# Substitutions in a minibinder against AmmeMemoRadiSam system protein A

The target is AmmeMemoRadiSam system protein A from an Anaerolineales bacterium.

Target sequence: MHEEEGRLTEAAGRILVDVARRSLEAFVRHQTFYEPAQTDLPAAVSRPGATFVTLTQWGELRGCIGTVQAYRDLVSDVAQNAVAAASRDPRFVPVAVEELKSIRLSVSVLTPPKKLIYTDYEDLLARLRPEVDGVVLSWQARRSLLLPQVWERIADPAQFLRSLCLKGHIPEKELRVVPPTVTVSTFQAQHFYEEGYLEPGGKAPTTSRPGK

Starting binder: MTIDEIVALVFDYLNSFGDFLLFSDFLDFDFIDKMAEKAKSPEEFMDYLRENFEEQRKKRRSSGSSSSSELEFFERFFEQFFEYLEDRFELQQ

Predicted structure:
């Protein structure tokens, strides 16, 4: 039996990584925006999607920008996020041309968020799957998201939810209201890595992992 | 575009940083909530956000407590923040 929820083939993932690299190179070197020809792309990368592009340099984070809610096709989203990670992450100065050889990138493709039905706080804690689930909280007009990889830094589900509340300026007490006032959605990420990519912390990634 | 939608865009921007967990040093969420209640139009709400940014910019420059790199980070953050909001506000036109 086959899972059909927007999973990409490895070949499609390599296309996205190549698009990210070409976009990064074009912008950093020439201040131009790379536009891949749509006629050469598989349909899977021409559909709407949300991605994050992560740049590392010698195993240290160099930029990470992404899309919360899909509004453009996957390939365009990757191209724009690669440029944003290099030039519009305020934690870092813009990437310089001489850094390009030492920068490696990854592309994370998010599955559409799926509402998680829960009855109370203890049920919510029990349903979250560390290292598998990315989580979106929604409360009134507020929304916050943490990627599945954040579980490596925050393994306790209660603390993971507390961080989401802080990030989204959502009163933590709202997690305990019954019936629930906070909408929780979960998603997963497919990760595609450029050759030689090291995750932040200097570790080589594993290939073809759900939620990683 | 409604004020609630602008507030949602604020949070979408904050979430675009995949592993950046806290923004409390850069945005005053109590101020945002108060101005969202006070504003009579989306345009007025955007004006309140800009005025608050300029007030904080002046305070940081005049106090002398912020380093050059902290001030540069603050200005990059808010320039990109308003660019993000304005681009998305225009998409709603």
């Amino acid at each position: 039996m086959h899972e059909e929820e927007g999973r990409l083939t490895e070949a499609a993932g390599r296309i996205l990584v190549d698009v990210a690299r070409r976009s990064l190179e074009a912008f950093v070197r020439h201040q131009t925006f790379y536009e891949p020809a749509q006629t050469d792309l598989p349909a899977a990368v021409s559909r709407p999607g949300a991605t994050f592009v992560t740049l590392t340099q010698w195993g240290e984070l160099r930029g990470c920008i992404g899309t919360v809610q899909a509004y453009r096709d996957l390939v365009s989203d990757v191209a724009q996020n690669a440029v944003a990670a290099a030039s519009r992450d305020p934690r870092f100065v813009p990437v310089a041309v001489e850094e390009l050889k030492s920068i490696r990138l990854s592309v994370s493709v998010l599955t559409p968020p799926k509402k998680l039905i829960y009855t109370d706080y203890e049920d919510l804690l029990a349903r979250l799957r560390p290292e598998v689930d990315g989580v979106v909280l929604s409360w009134q007009a507020r929304r916050s998201l943490l990627l599945p990889q954040v579980w490596e830094r925050i393994a306790d589900p209660a603390q993971f939810l507390r961080s989401l509340c802080l990030k989204g300026h959502i009163p933590e007490k709202e997690l305990r209201v019954v019936p629930p006032t906070v909408t929780v959605s979960t998603f997963q990420a497919q990760h595609f890595y450029e050759e030689g990519y090291l995750e932040p912390g200097g570790k080589a990634p594993t290939t073809s992992r759900p939620g990683k | 575009m409604t004020i609630d939608e602008i507030v949602a865009l604020v949070f979408d921007y904050l979430n675009s940083f995949g592993d950046f967990l806290l923004f409390s040093d850069f945005l005053d969420f109590d101020f945002i909530d108060k101005m969202a209640e006070k504003a009579k139009s989306p345009e007025e709400f955007m004006d309140y956000l800009r005025e608050n940014f300029e007030e904080q910019r002046k305070k940081r420059r005049s106090s002398g407590s912020s380093s050059s790199s902290e001030l540069e980070f603050f200005e990059r953050f808010f320039e990109q923040f308003f660019e993000y909001l304005e681009d998305r506000f225009e998409l709603q036109q």

All structures and effects on binding reported here are computed predictions, not laboratory measurements.

## 1. p.Asp30Met

Asp30, in binder helix 3, grazes target His169. Predicted binding of p.Asp30Met is equivalent to that of the working design, which is kept. Met30 finds no stable partner, suggesting a peripheral position. A few contacts shift elsewhere, without net benefit.

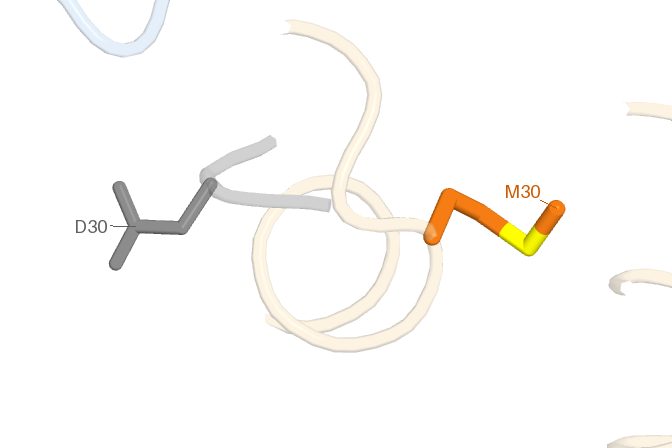
p.Asp30Met, with the old binder overlaid on the new pose, the old side chain gray and the new one orange; target residues, blue in close-ups, are too distant to appear. These views use one predicted model apiece and draw its polar contacts as dashes; only those that persist from model to model count as bonds in the text.

## 2. p.Phe11Thr

Phe11, in binder helix 1, rests against target Arg142, Gly168 and His169. With p.Phe11Thr, predicted affinity holds steady, and the substitution is not adopted. The smaller threonine only brushes target Arg143, so the ring's contacts seem dispensable in this design.

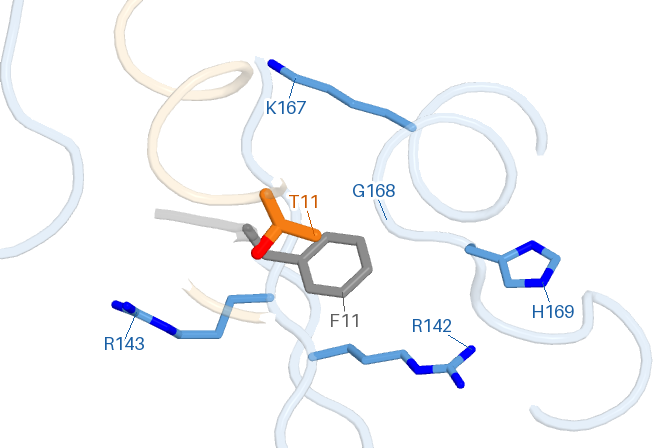
p.Phe11Thr beside target Arg142, Arg143, Lys167, Gly168 and His169.

## 3. p.Gly18Gln

Gly18, in a binder loop, lightly touches target Phe52, Leu147 and Val150. With p.Gly18Gln, the binder appears just as tightly bound in the prediction, and glycine stays. Gln18 lies against target Cys64 and Leu147, and binder Phe20 reaches target Lys167. There seems to be room for a side chain, though this one brings no gain.

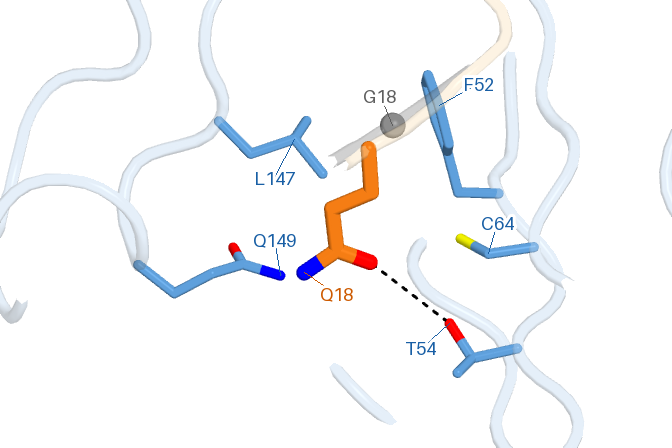
p.Gly18Gln with target Phe52, Thr54, Cys64, Leu147 and Gln149.

## 4. p.Val7Asn

Val7, in binder helix 1, makes marginal contact with target Ala141. The p.Val7Asn variant is expected to bind about as well as the working design and is set aside. Asn7 has no consistent contact, but valine probably offered little to lose.

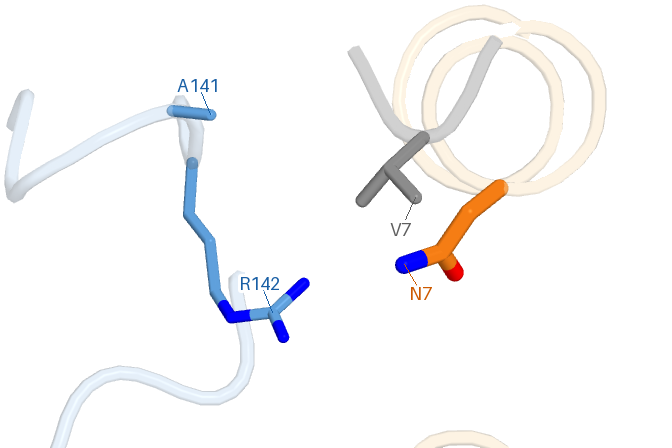
p.Val7Asn near target Ala141 and Arg142.

## 5. p.Tyr13Leu

Tyr13, also in binder helix 1, skims target Pro90. Against the working design, p.Tyr13Leu is predicted to be weaker, so tyrosine is retained. The variant cannot be placed reliably on the target. So faint an original contact does not explain the loss; tyrosine may instead support the binder's own fold.

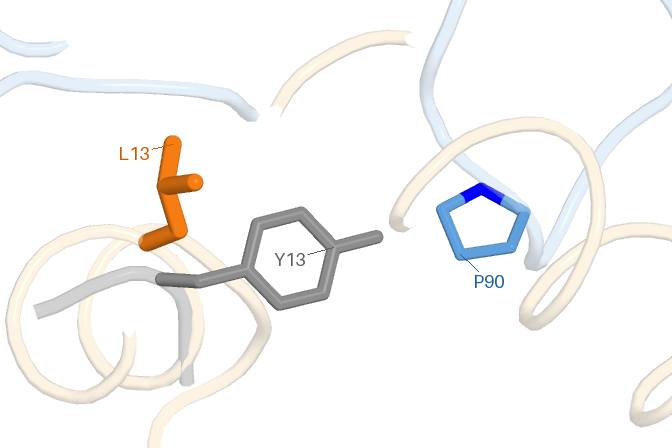
p.Tyr13Leu near target Pro90.

## 6. p.Phe29Glu + p.Arg76Ala + p.Gln80Ser

Phe29, in binder helix 3, contacts target His169. In helix 5, Arg76 lies against target Pro90 and hydrogen-bonds to its backbone, while Gln80 meets target Arg88. With all three substitutions introduced, predicted affinity falls, and none is kept. The complex has no dependable arrangement. Disturbing two patches at once may be responsible, but no single substitution can be blamed.

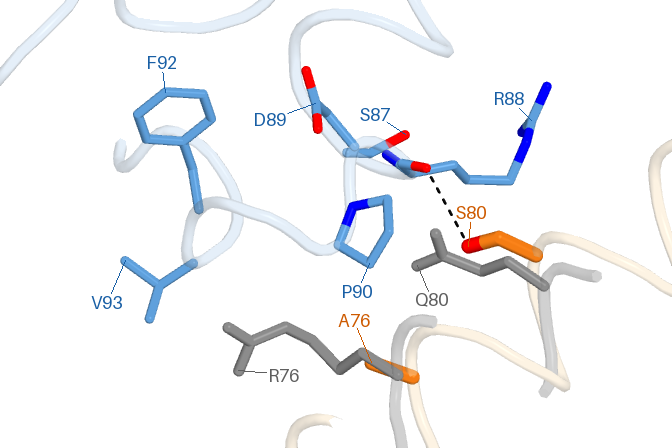
The p.Arg76Ala and p.Gln80Ser substitutions beside target Arg88, Asp89, Pro90, Phe92 and Val93.

## 7. p.Gln80Phe

Gln80 of binder helix 5 sits against target Arg88. With p.Gln80Phe, the binder is predicted to hold the target more tightly, and this variant becomes the working design. Phe80 contacts both Arg88 and Pro90. An aromatic ring can cover proline and the flat face of arginine, which plausibly outweighs a new like-charge approach between binder Arg88 and target Arg72.

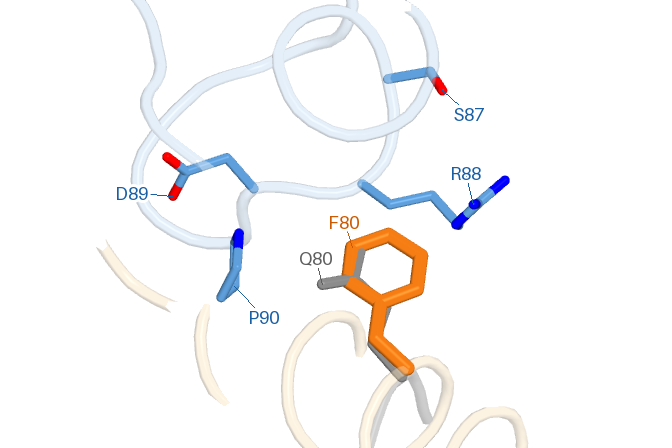
p.Gln80Phe with target Ser87, Arg88, Asp89 and Pro90.

## 8. p.Arg76Ala

Binder Arg76 touches target Pro90 and donates a hydrogen bond to its backbone. The p.Arg76Ala variant is expected to bind about equally well, and arginine stays. Alanine keeps the Pro90 contact without the hydrogen bond, which therefore seems to add little. This hints that the other substitutions mattered in round 6, although that design lacked Phe80.

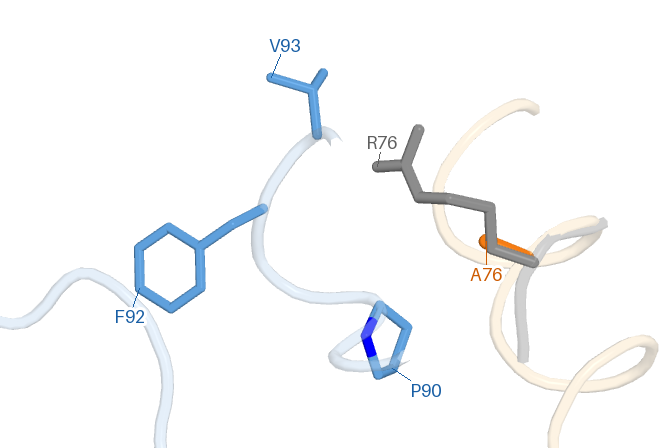
p.Arg76Ala with target Pro90, Phe92 and Val93.

## 9. p.Phe77Glu

Phe77, in binder helix 5, also presses against target Pro90. Compared with the working design, p.Phe77Glu is weaker in predicted binding and is dropped. Glu77 scarcely reaches the proline. A carboxylate, which favors water, is probably a poor replacement for hydrophobic cover on this nonpolar ring.

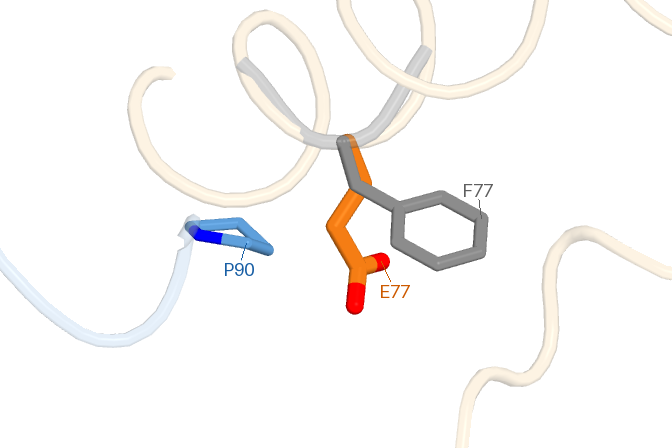
p.Phe77Glu beside target Pro90.

## 10. p.Phe17Ile

Phe17, in the loop after binder helix 1, contacts target Ile65 and Pro90. With p.Phe17Ile, computed affinity rises, and the substitution joins the working design. Ile17 keeps both partners. The backbone of binder Gly18 gains a hydrogen bond to target Arg91, while binder Phe23 and Arg76 reach target Lys167 and Val93, respectively. Binder Asp19 loses a salt bridge to Arg91, and the like-charge approach from round 7 disappears. The smaller side chain may let the loop settle differently.

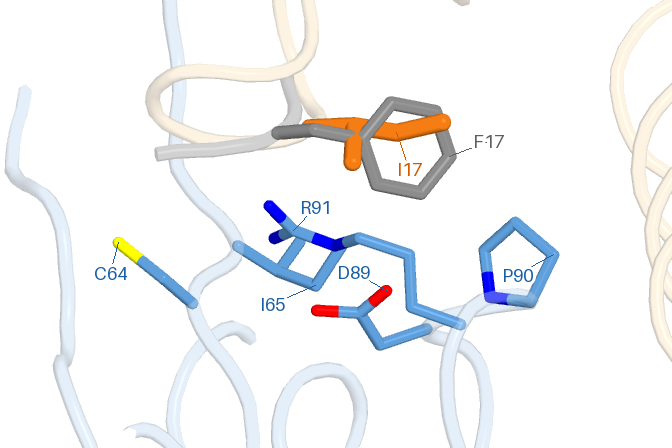
p.Phe17Ile among target Cys64, Ile65, Asp89, Pro90 and Arg91.

## 11. p.Ala8Ser

Ala8, in binder helix 1, is only just in reach of target Ala141. With p.Ala8Ser, the modelled binder holds the target just as tightly, and the working design is unchanged. Ser8 hydrogen-bonds to the Ala141 backbone, but such a bond may merely replace one to water.

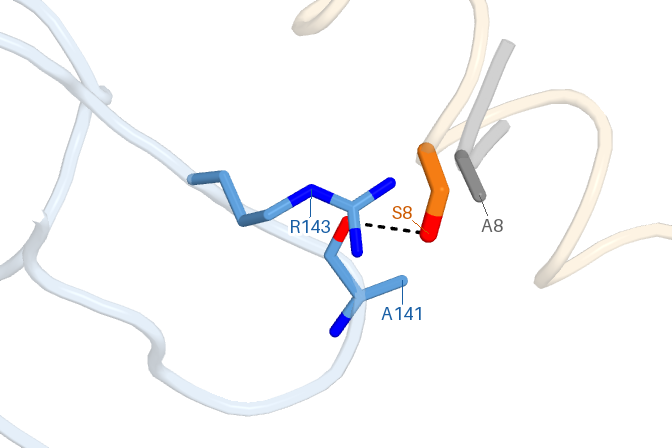
p.Ala8Ser near target Ala141 and Arg143.

## 12. p.Phe73Leu

Phe73, in binder helix 5, lies against target Pro90 and Arg91. The p.Phe73Leu variant is expected to bind about the same and is not carried forward. Leucine keeps both contacts, suggesting that aromaticity is unnecessary here. The contacts that binder Phe23 and Arg76 gained in round 10 lapse without evident cost.

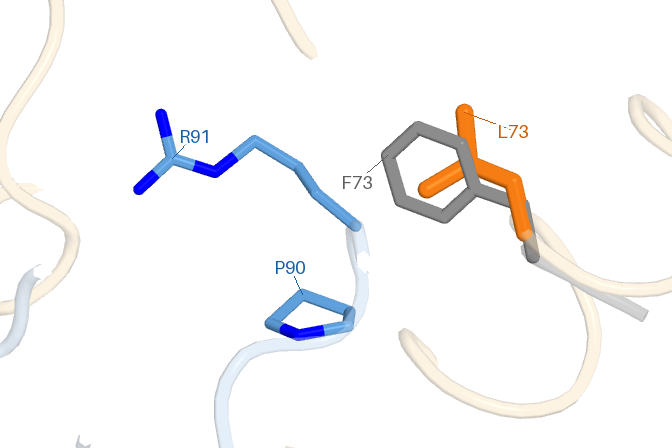
p.Phe73Leu beside target Pro90 and Arg91.

## 13. p.Ala8Ser + p.Phe29Met + p.Phe73Ile

Binder Ala8 grazes target Ala141, Phe29 contacts target His169, and Phe73 meets target Pro90 and Arg91. Relative to the working design, the triple variant is predicted to be stronger, and all three substitutions are adopted.

Ser8 again bonds to the Ala141 backbone, and flexible Met29 spans target Arg142 and His169. Ile73 largely withdraws from Pro90 and Arg91. Binder Phe23 moves onto that pair from target Lys167, which binder Ser24 now contacts. This repacking may underlie the gain, but credit cannot be divided: Ser8 alone made no clear difference, and Met29 and Ile73 are untested singly.

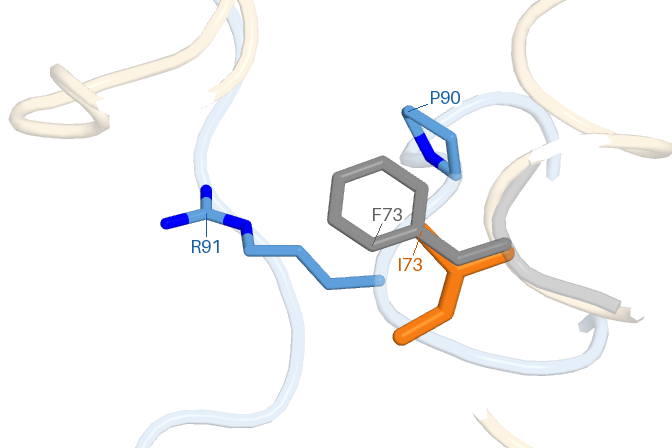
The p.Phe73Ile substitution beside target Pro90 and Arg91.

## 14. p.Asp12Ser

Asp12, in binder helix 1, forms a salt bridge with target Arg143. With p.Asp12Ser, predicted affinity falls, so aspartate is retained. Ser12 only brushes target Val68. The Ser8 hydrogen bond also disappears, as do the contacts of binder Phe23 with target Arg91 and binder Ser24 with target Lys167. The charge pair probably helps to position the helix.

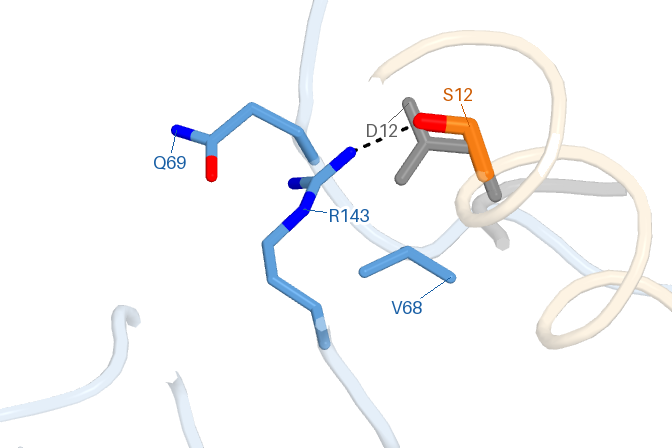
p.Asp12Ser with target Val68, Gln69 and Arg143.

## 15. p.Ile17Phe

Binder Ile17 contacts target Ile65 and Pro90, and p.Ile17Phe restores the starting residue. The binder appears just as tightly bound in the prediction, and isoleucine stays. Phe17 keeps both partners and binder Ile73 closes on Pro90, while binder Gly18 loses its bond to target Arg91. The advantage of isoleucine in round 10 thus seems to depend on the surrounding residues.

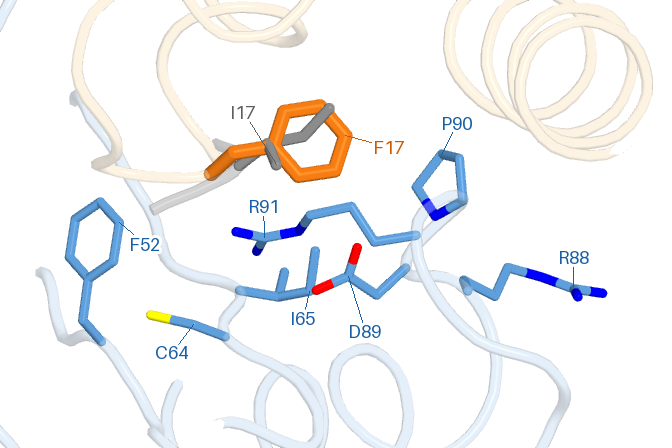
p.Ile17Phe with target Phe52, Cys64, Ile65, Pro90 and Arg91.

## 16. p.Val7Ile

Binder Val7 now rests against target Ala141. The p.Val7Ile variant is expected to bind about as well and is not adopted. Isoleucine makes the same contact. Together with round 4, this suggests a tolerant position.

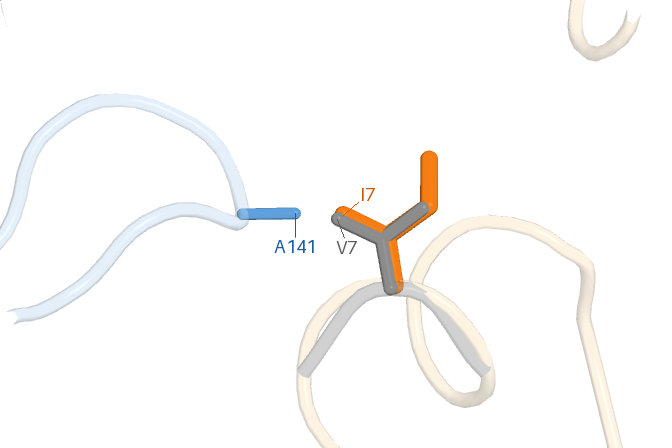
p.Val7Ile beside target Ala141.

## 17. p.Phe11Asp

Binder Phe11 now contacts target Arg142, Arg143, Gly168 and His169. Against the working design, p.Phe11Asp is predicted to be weaker and is discarded. Asp11 forms a salt bridge with target Lys167 and a hydrogen bond to the target Leu145 backbone. However, binder Val7 and Ser8 lose their contacts with target Ala141, and binder Asn15 leaves target Ser144. Because threonine was tolerated in an earlier design, loss of the ring may not be the whole cause. The charge may be costly to bury or may pull helix 1 out of place.

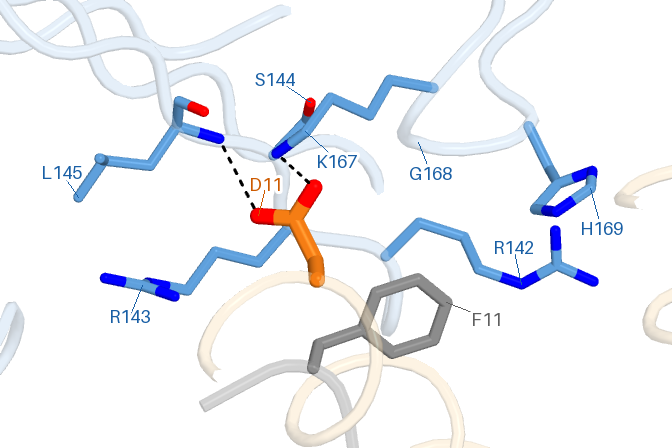
p.Phe11Asp with target Arg142, Arg143, Leu145, Lys167, Gly168 and His169.

## Final design and target preferences

The best design is that of round 13, carrying p.Ala8Ser + p.Phe17Ile + p.Phe29Met + p.Phe73Ile + p.Gln80Phe. It is predicted to bind far more strongly than the starting binder, with a confidently modelled interface.

Final binder: MTIDEIVSLVFDYLNSIGDFLLFSDFLDMDFIDKMAEKAKSPEEFMDYLRENFEEQRKKRRSSGSSSSSELEIFERFFEFFFEYLEDRFELQQ

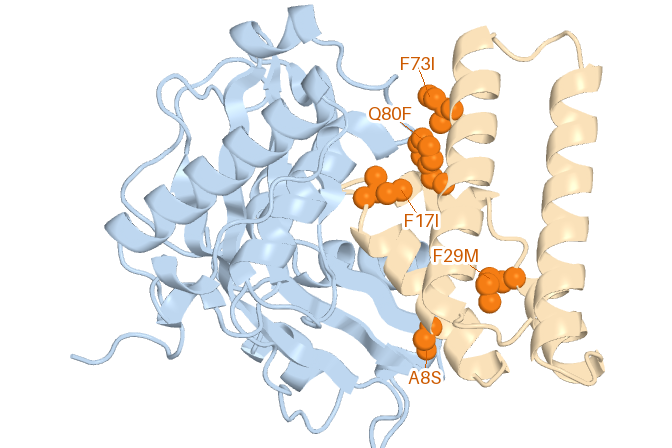
The final complex, with the target pale blue, the binder pale orange and the side chains that differ from the start shown as orange spheres.

The predictions favor hydrophobic cover for the target loop around Pro90. This comes from phenylalanine at binder positions 77 and 80, supported by Phe23 and by isoleucine or, depending on context, phenylalanine at 17. Around target Arg142, Arg143 and His169, they favor an acid at binder position 12 and an uncharged residue at 11, with Met29 alongside. Binder positions 7, 30, 73 and 76 tolerate the single substitutions tried.

Several other contacts feature in the final model but are untested by substitution. Binder Asn15 hydrogen-bonds to the backbone of target Arg143 and Leu145, and binder Ser16 and Gly18 pair backbone to backbone with target Gly66 and Cys64. Binder Asp33 and Glu83 form salt bridges with target Arg142 and Arg88, respectively.

The predictions disfavor acids at binder positions 11 and 77, removal of the charge at 12, and leucine in place of Tyr13. They favor a new hydrogen bond or salt bridge no more than the contacts it replaces, unless the interface as a whole benefits.